Side-chain replacements in a minibinder for a bacterial FAS1 domain-containing protein

Target, a bacterial FAS1 domain-containing protein: MAAALPTLPNRATLAKLVTAAKLQATLAGPGPYTLFAPSDEAFTRLPAGALDTLLKPESAPTLATIIKYHVVAGALTADQLKAQITAGGGKATLTTLAGQPLIAGLGPNGNIELTDTAGIKSYVDTADIKETNGVVHLTNGMSVPKLG

Starting binder: MSEREFRRIKRRLERYVREYVESGGRISEERRRIMRELLERLKKALKKHKLAVLRMEFIVYQIIN

Folding the sequences together gives this model.
Amino acid sequence: MAAALPTLPNRATLAKLVTAAKLQATLAGPGPYTLFAPSDEAFTRLPAGALDTLLKPESAPTLATIIKYHVVAGALTADQLKAQITAGGGKATLTTLAGQPLIAGLGPNGNIELTDTAGIKSYVDTADIKETNGVVHLTNGMSVPKLG
Amino acid sequence: MSEREFRRIKRRLERYVREYVESGGRISEERRRIMRELLERLKKALKKHKLAVLRMEFIVYQIIN
């Protein structure tokens, strides 16, 4: 799935961050994995200095935490996520590779809504992109874990 | 900045993030300006706070931009 990121629509920034975090081999592993992939537009809302800071070699562990927060073990389709949301009374707690919960729910339009550790919401706008080792869901916002 | 000032600014920003979340994503231009100002002050914190500041940058900039 890491090698496919540059071929996905508007995911060049995420592909660059995966490389900088040294997670290419991890995401190329057997998994299976589910990746919630923020758009390039989602990253333009951040200050350029913050991205530049994350791309420095000394920030690689911090960046890895951020990227791993967007990855869940298992190949979870949109239908499987919706089933988990229903079973959880309107929310499903996803344990990410960062070891922190990402909350999945249903948004006003019936699409999958992600709630991060700060309560900030983002939405899956294109679901169920199949990879050999899992599933990619395209999102419109970055999810933020606790850092440090 | 002092530890006391850092905590005050961080708590104000956290309150404004909560209000944004509770309103369903509504924020006035006045609040955006205030949050931008507070975030710029927070970025001058001691190095030991750099990760907390970075996280606050990511949260706040997604709100105000």

All structures and binding outcomes described here were computed rather than measured.

1. The first round changed binder E to R at position 30 and L to P at position 51. E30, in helix 2, had no stable target contact, while L51, in helix 3, lay against target T62, L147 and G148. The variant ranked worse, so the starting binder remained the parent sequence. P51 no longer reached target T62, and binder Y20, F58 and Q62 also lost interactions. Proline lacks a backbone NH and may have distorted helix 3.

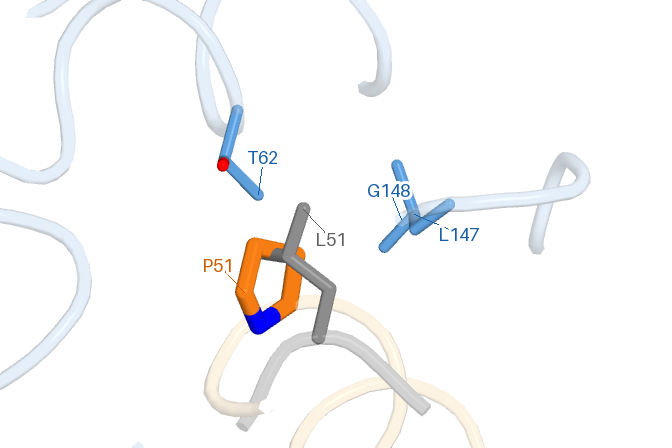
L to P at binder position 51, with the old side chain gray, the new one orange, and target T62, L147 and G148 blue. Each close-up shows one of several predicted models, with close polar atoms joined by dashes; a bond that most other predictions lack is treated as absent in the text.

2. Helix 3 received L to F at position 51, R to E at 55 and E to D at 57. L51 had touched target T62, L147 and G148, and E57 had grazed target P47. R55 had hydrogen-bonded to target T117 and the P145 backbone while lying along V144, K146 and L147. Predicted binding was weaker. E55 bonded to the target L147 backbone instead, probably being too short and of the wrong polarity to replace arginine. F51 lost target G148, and D57 rested on target P47.

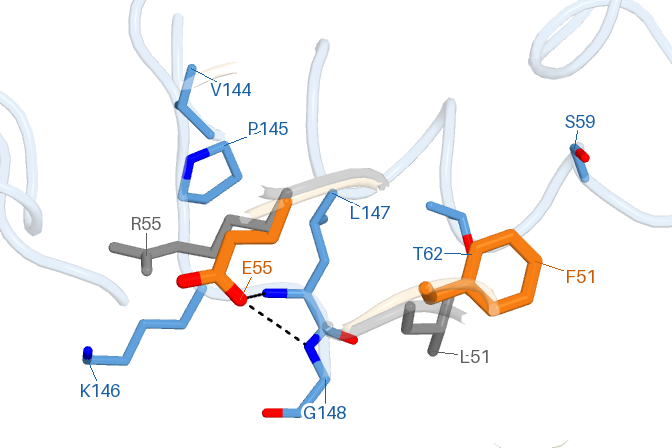
R to E at position 55 and L to F at 51, near target T62 and V144 through G148.

3. The replacements were K to R at position 43, E to Q at 57 and F to M at 58. K43, in helix 2, had no steady target partner, and E57 had only brushed target P47. F58 had occupied a hydrophobic patch formed by target L46, A50, L54, I66, M142 and V144. The calculation favored this variant, which became the parent sequence. Q57 settled against target P47 and M58 retained target L46, I66, M142 and V144, although binder N65 lost its hydrogen bond to target R45. Flexible methionine may have fitted the patch more easily than a rigid ring, but its contribution was not isolated.

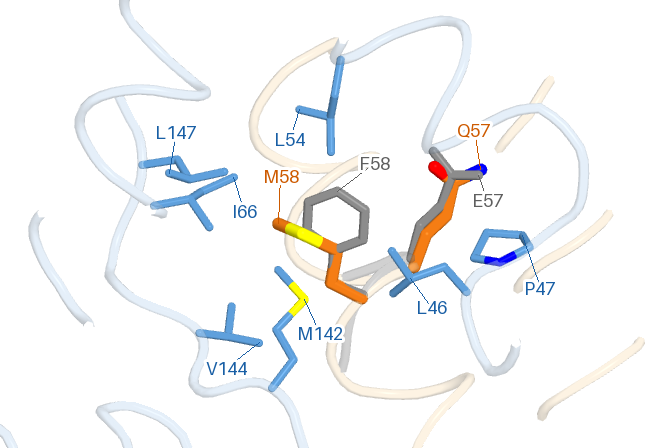
F to M at position 58 and E to Q at 57, with target L46, P47, I66, M142 and V144.

4. This round combined R to L at position 55, I to L at 59 and Q to P at 62, all in helix 3. R55 had bonded to target T117 and P145, I59 had contacted target A118, I120 and V144, and Q62 had bonded to the target M142 backbone. The result ranked far worse, and the binder could not be placed reliably. Losing two hydrogen-bonding side chains while putting proline into a helix was a plausible cause.

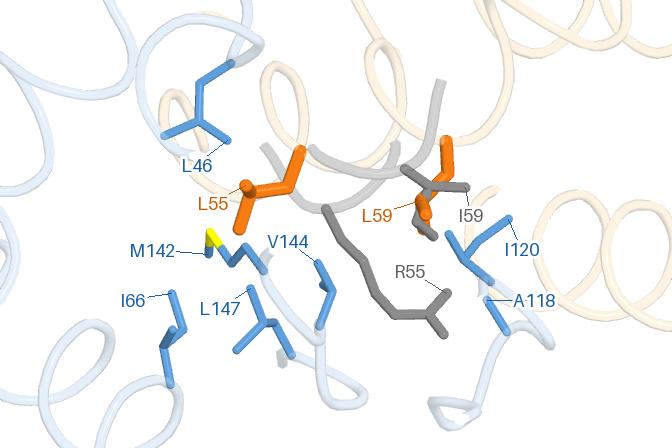
R to L at position 55 and I to L at 59, with target A118, I120, V144 and L147.

5. R to E at position 55 was paired with I to R at 59. R55 had supplied the hydrogen bonds to target T117 and P145, and I59 had covered target A118, I120 and V144. The modelled interaction got much weaker. E55 bonded to the backbone of target L147 and G148, while R59 formed a salt bridge with target D116 and hydrogen bonds to T117 and the V144 backbone. These new polar contacts apparently did not repay the loss of the original bonds and of hydrophobic contact with target I120.

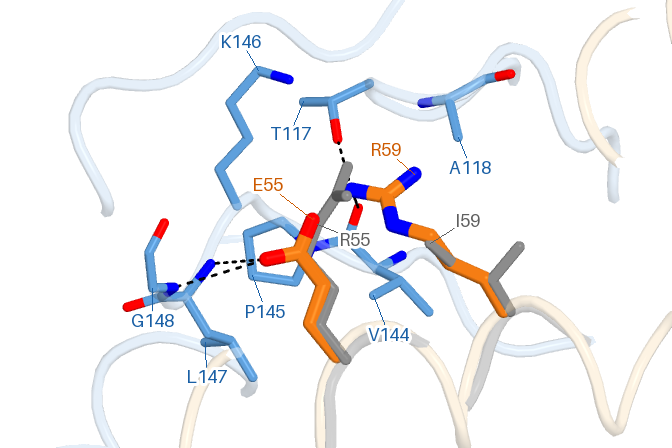
R to E at position 55 and I to R at 59, beside target T117, A118 and V144 through G148.

6. Next came Q to M at position 57 and Q to Y at 62. Q57 had rested on target P47, and Q62 had bonded to the target M142 backbone. Predicted binding was essentially unchanged, and the parent sequence was kept. M57 extended to target G49 and A50, Y62 lay against target R45 and I120, and binder K50 bonded to target S59. The added contacts may have just offset the lost backbone bond.

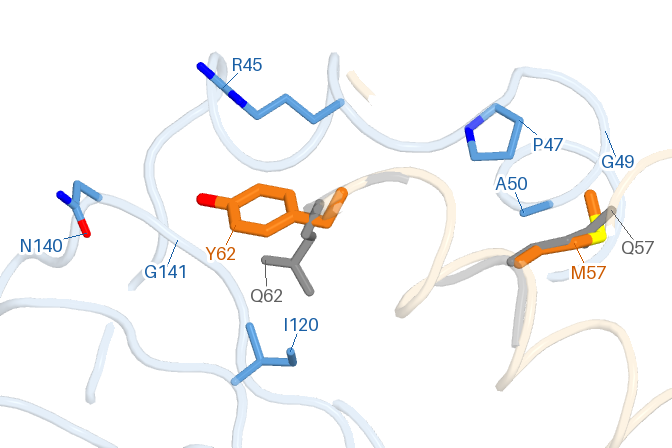
Q to Y at position 62 and Q to M at 57, with target R45, P47, G49, A50 and I120.

7. The binder took V to M at position 21 and N to E at 65. V21, in helix 1, had sat against target G119, while the terminal N65 had only skimmed target R45. The pair was strongly disfavored by the calculation, and no dependable binding geometry emerged. Packing against glycine brings a side chain close to the backbone, so methionine may have lacked room.

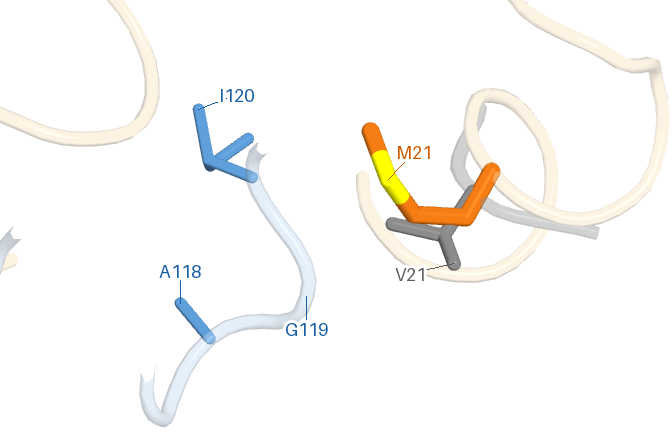
V to M at position 21, beside target A118, G119 and I120.

8. Helix 3 was changed from L to Y at position 54, R to Q at 55 and I to A at 59. Binder L54 had touched the target's own L54, R55 had bonded to target T117 and P145, and I59 had met target A118, I120 and V144. Predicted binding was far weaker, with the binder's placement uncertain. Shortening residues 55 and 59 probably removed both polar reach and hydrophobic bulk, though the tyrosine could also have interfered.

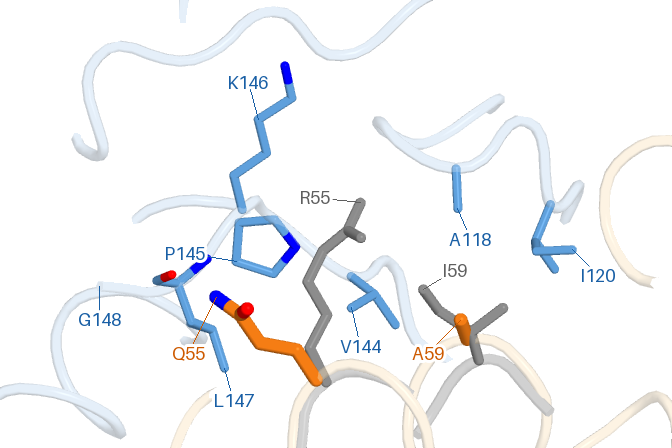
R to Q at position 55 and I to A at 59, overlaid on the parent's pose, with target A118, I120, V144 and P145.

9. The round introduced Y to L at position 20 and R to Y at 55. Y20, in helix 1, had leaned on target I120, and R55 had bonded to target T117 and P145. This variant ranked much worse. L20 made no lasting target contact, and Y55 lay along target V144 through L147 without either hydrogen bond. Covering that loop seemed a poor substitute for bonding to it, although the loss at position 20 may have contributed.

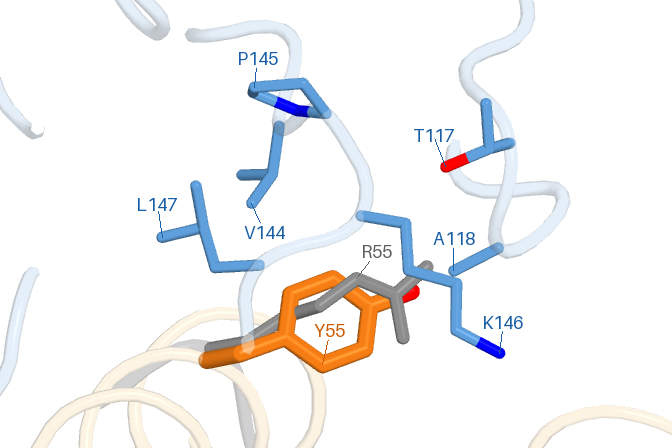
R to Y at position 55, with target T117, A118 and V144 through L147.

10. Y to D at position 20 and V to I at 21 accompanied Y to R at 61. Y20 and V21 had touched target I120 and G119 respectively, and Y61, in helix 3, had lain over target L46 and P47. The calculation heavily disfavored the combination and gave no trustworthy complex. Charged side chains were likely poor partners for the nonpolar surfaces that the rings had covered.

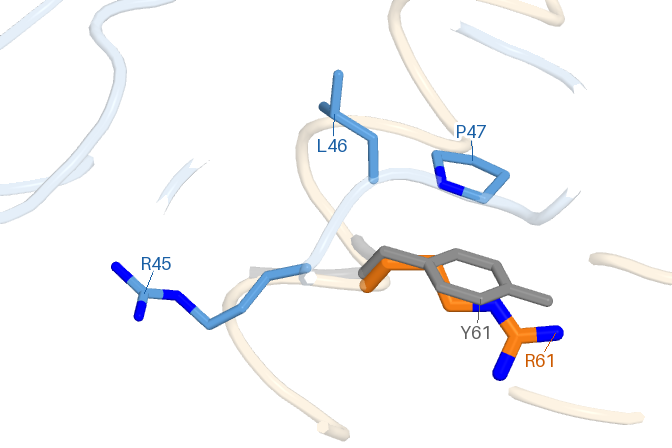
Y to R at position 61, near target R45, L46 and P47.

11. The replacements were L to S at position 46 and M to L at 58. Binder L46, in a loop, had no persistent target contact, whereas M58 had touched target L46, I66, M142 and V144. Predicted binding was stronger, and this became the parent sequence. S46 stayed out of the interface, and L58 kept target L46, M142 and V144. Binder L54 gained target L147, Q62 packed against target M142, and N65 recovered its bond to the target R45 backbone. Compact leucine may have let helix 3 seat better, though an effect of the serine could not be excluded.

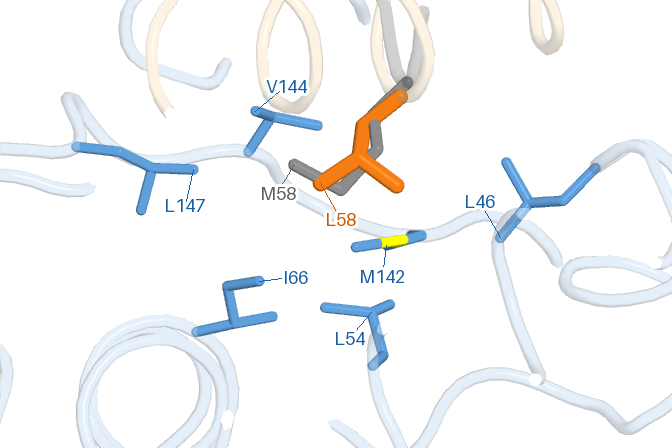
M to L at position 58, among target L46, I66, M142 and V144.

12. This round made F to R at position 6, L to Y at 42 and Q to M at 57. F6 and L42, in helices 1 and 2, had no steady target partners, and Q57 had grazed target L46, P47 and A50. The modelled interaction became far weaker, leaving no reliable contacts to inspect. Since M57 had been tolerated in round 6, the other replacements may have disturbed the binder's own fold.

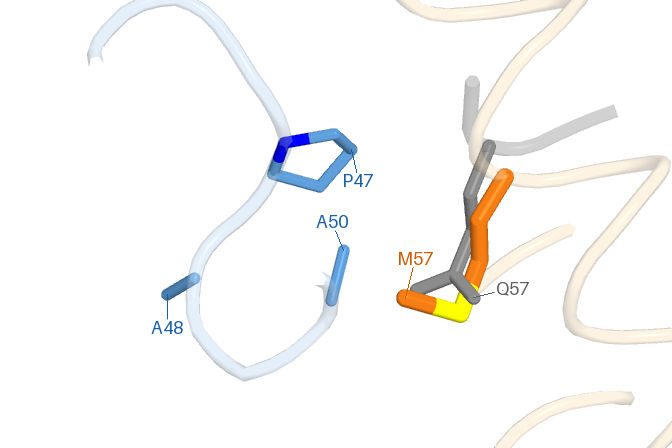
Q to M at position 57, near target P47, A48 and A50.

13. L to P at position 51 was combined with Q to M at 57. L51 had contacted target T62 and L147, and Q57 had lightly touched target L46, P47 and A50. The design ranked worse than the parent sequence. P51 traded target T62 for G148, M57 met target A50, and binder Y61 lost target L46. The resemblance to round 1 suggested that proline suited this helical position poorly.

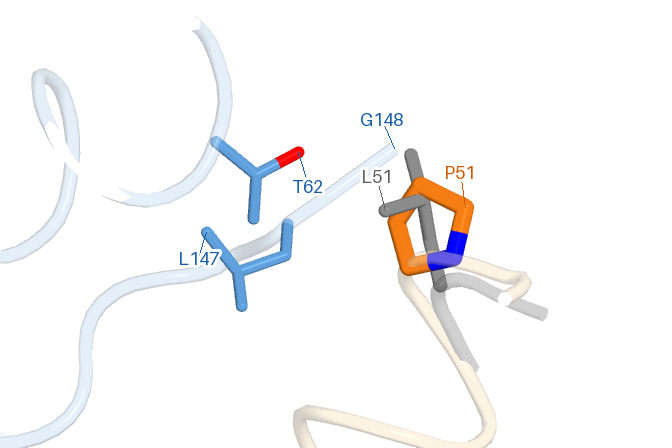
L to P at position 51, with target T62, L147 and G148.

14. The binder received V to D at position 21, L to H at 54 and N to F at 65. V21 had touched target G119, binder L54 had met target L54 and L147, and N65 had bonded to the target R45 backbone. Predicted binding weakened greatly, and the binding arrangement was unresolved. Likely costs were polar groups at two packing sites and the removal of asparagine's hydrogen-bonding amide.

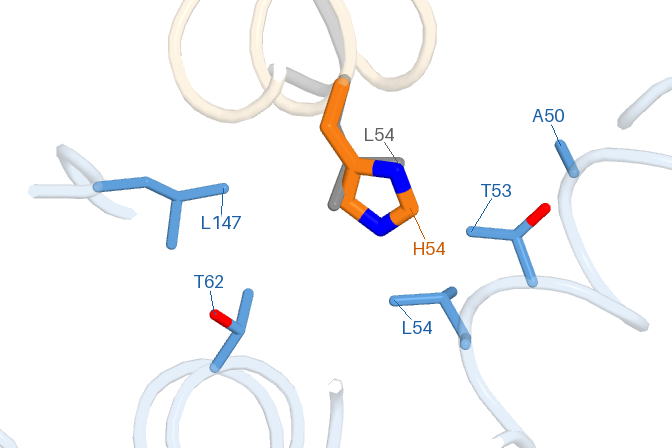
L to H at binder position 54, overlaid on the parent's pose, with target T53, L54, T62 and L147.

15. Prolines entered as E to P at position 29, in helix 2, and K to P at 47, in a loop. Neither old residue had consistently touched the target. The ranking stayed about level, and the parent sequence was retained. Neither proline engaged the target, though binder R55 now sat near the like-charged target K146. Proline was probably tolerated because these sites lay outside the main binding helix.

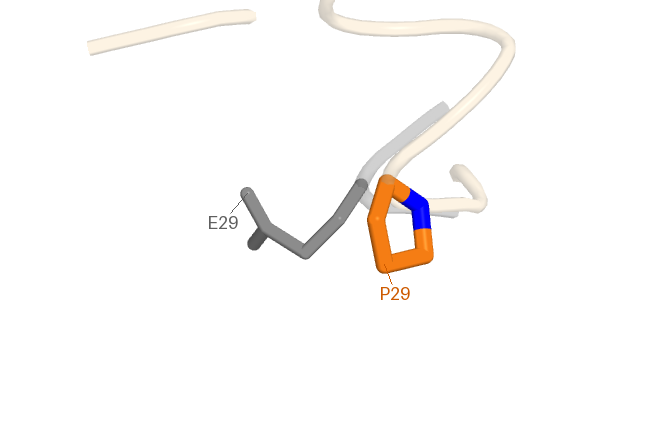
E to P at position 29, with no target residue near enough to draw.

16. Y to F at position 20 was paired with R to K at 55. Y20 had touched target I120, and R55 had bonded to target T117 and P145 while resting on K146 and L147. The variant was sharply disfavored by the calculation and had no well-defined position on the target. Lysine kept the charge but perhaps lacked arginine's reach and hydrogen-bond geometry. The missing tyrosine hydroxyl could also have mattered.

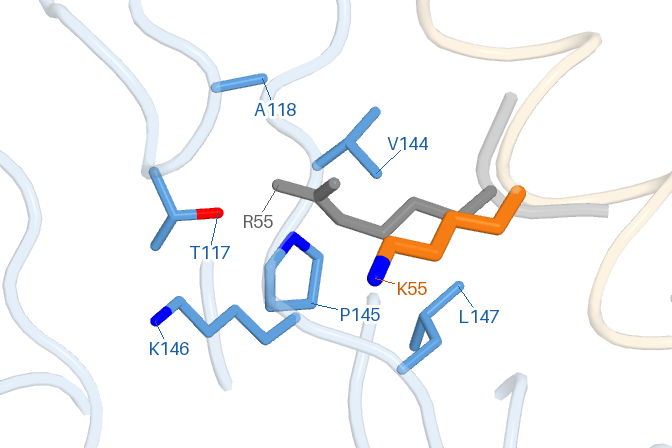
R to K at position 55, with target T117, A118 and V144 through L147.

The best design came from round 11 and ranked far better than the start. It carried K to R at position 43, L to S at 46, E to Q at 57 and F to L at 58.

Final binder: MSEREFRRIKRRLERYVREYVESGGRISEERRRIMRELLERLRKASKKHKLAVLRMQLIVYQIIN

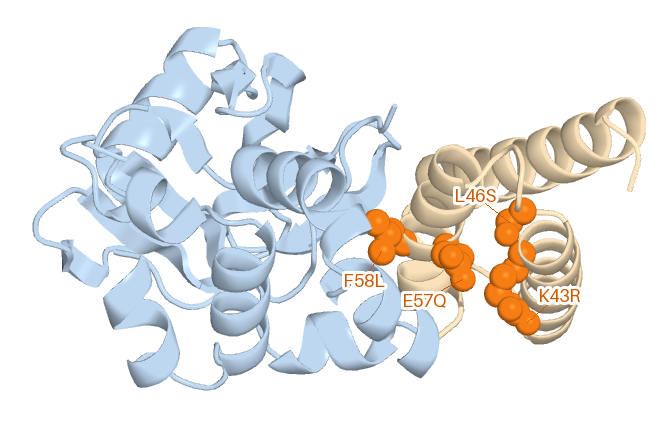
The whole final complex, with the target pale blue, the binder pale orange and side chains that differ from the start as orange spheres.

The predictions favored an interface carried by binder helix 3. At position 58, facing target L46, M142 and V144, designs with leucine or methionine outranked the phenylalanine start. At 55, they favored arginine bonded to target T117 and the P145 backbone, and every variant lacking it ranked worse. Replacements always came in groups, so these preferences remained inferences.

Around that center, the favored binder kept hydrophobic L51 and L54 against target L147, I59 and I63 against target I120, and aromatic Y61 over target L46 and P47. Polar Q62 and N65 bonded to the target backbone at M142 and R45, while Y20 and a compact V21 in helix 1 covered target I120 and G119. The predictions argued against proline in helix 3, charged residues at packing positions 20, 21, 59 and 61, and assuming that hydrophobic residues outside the interface are free to change.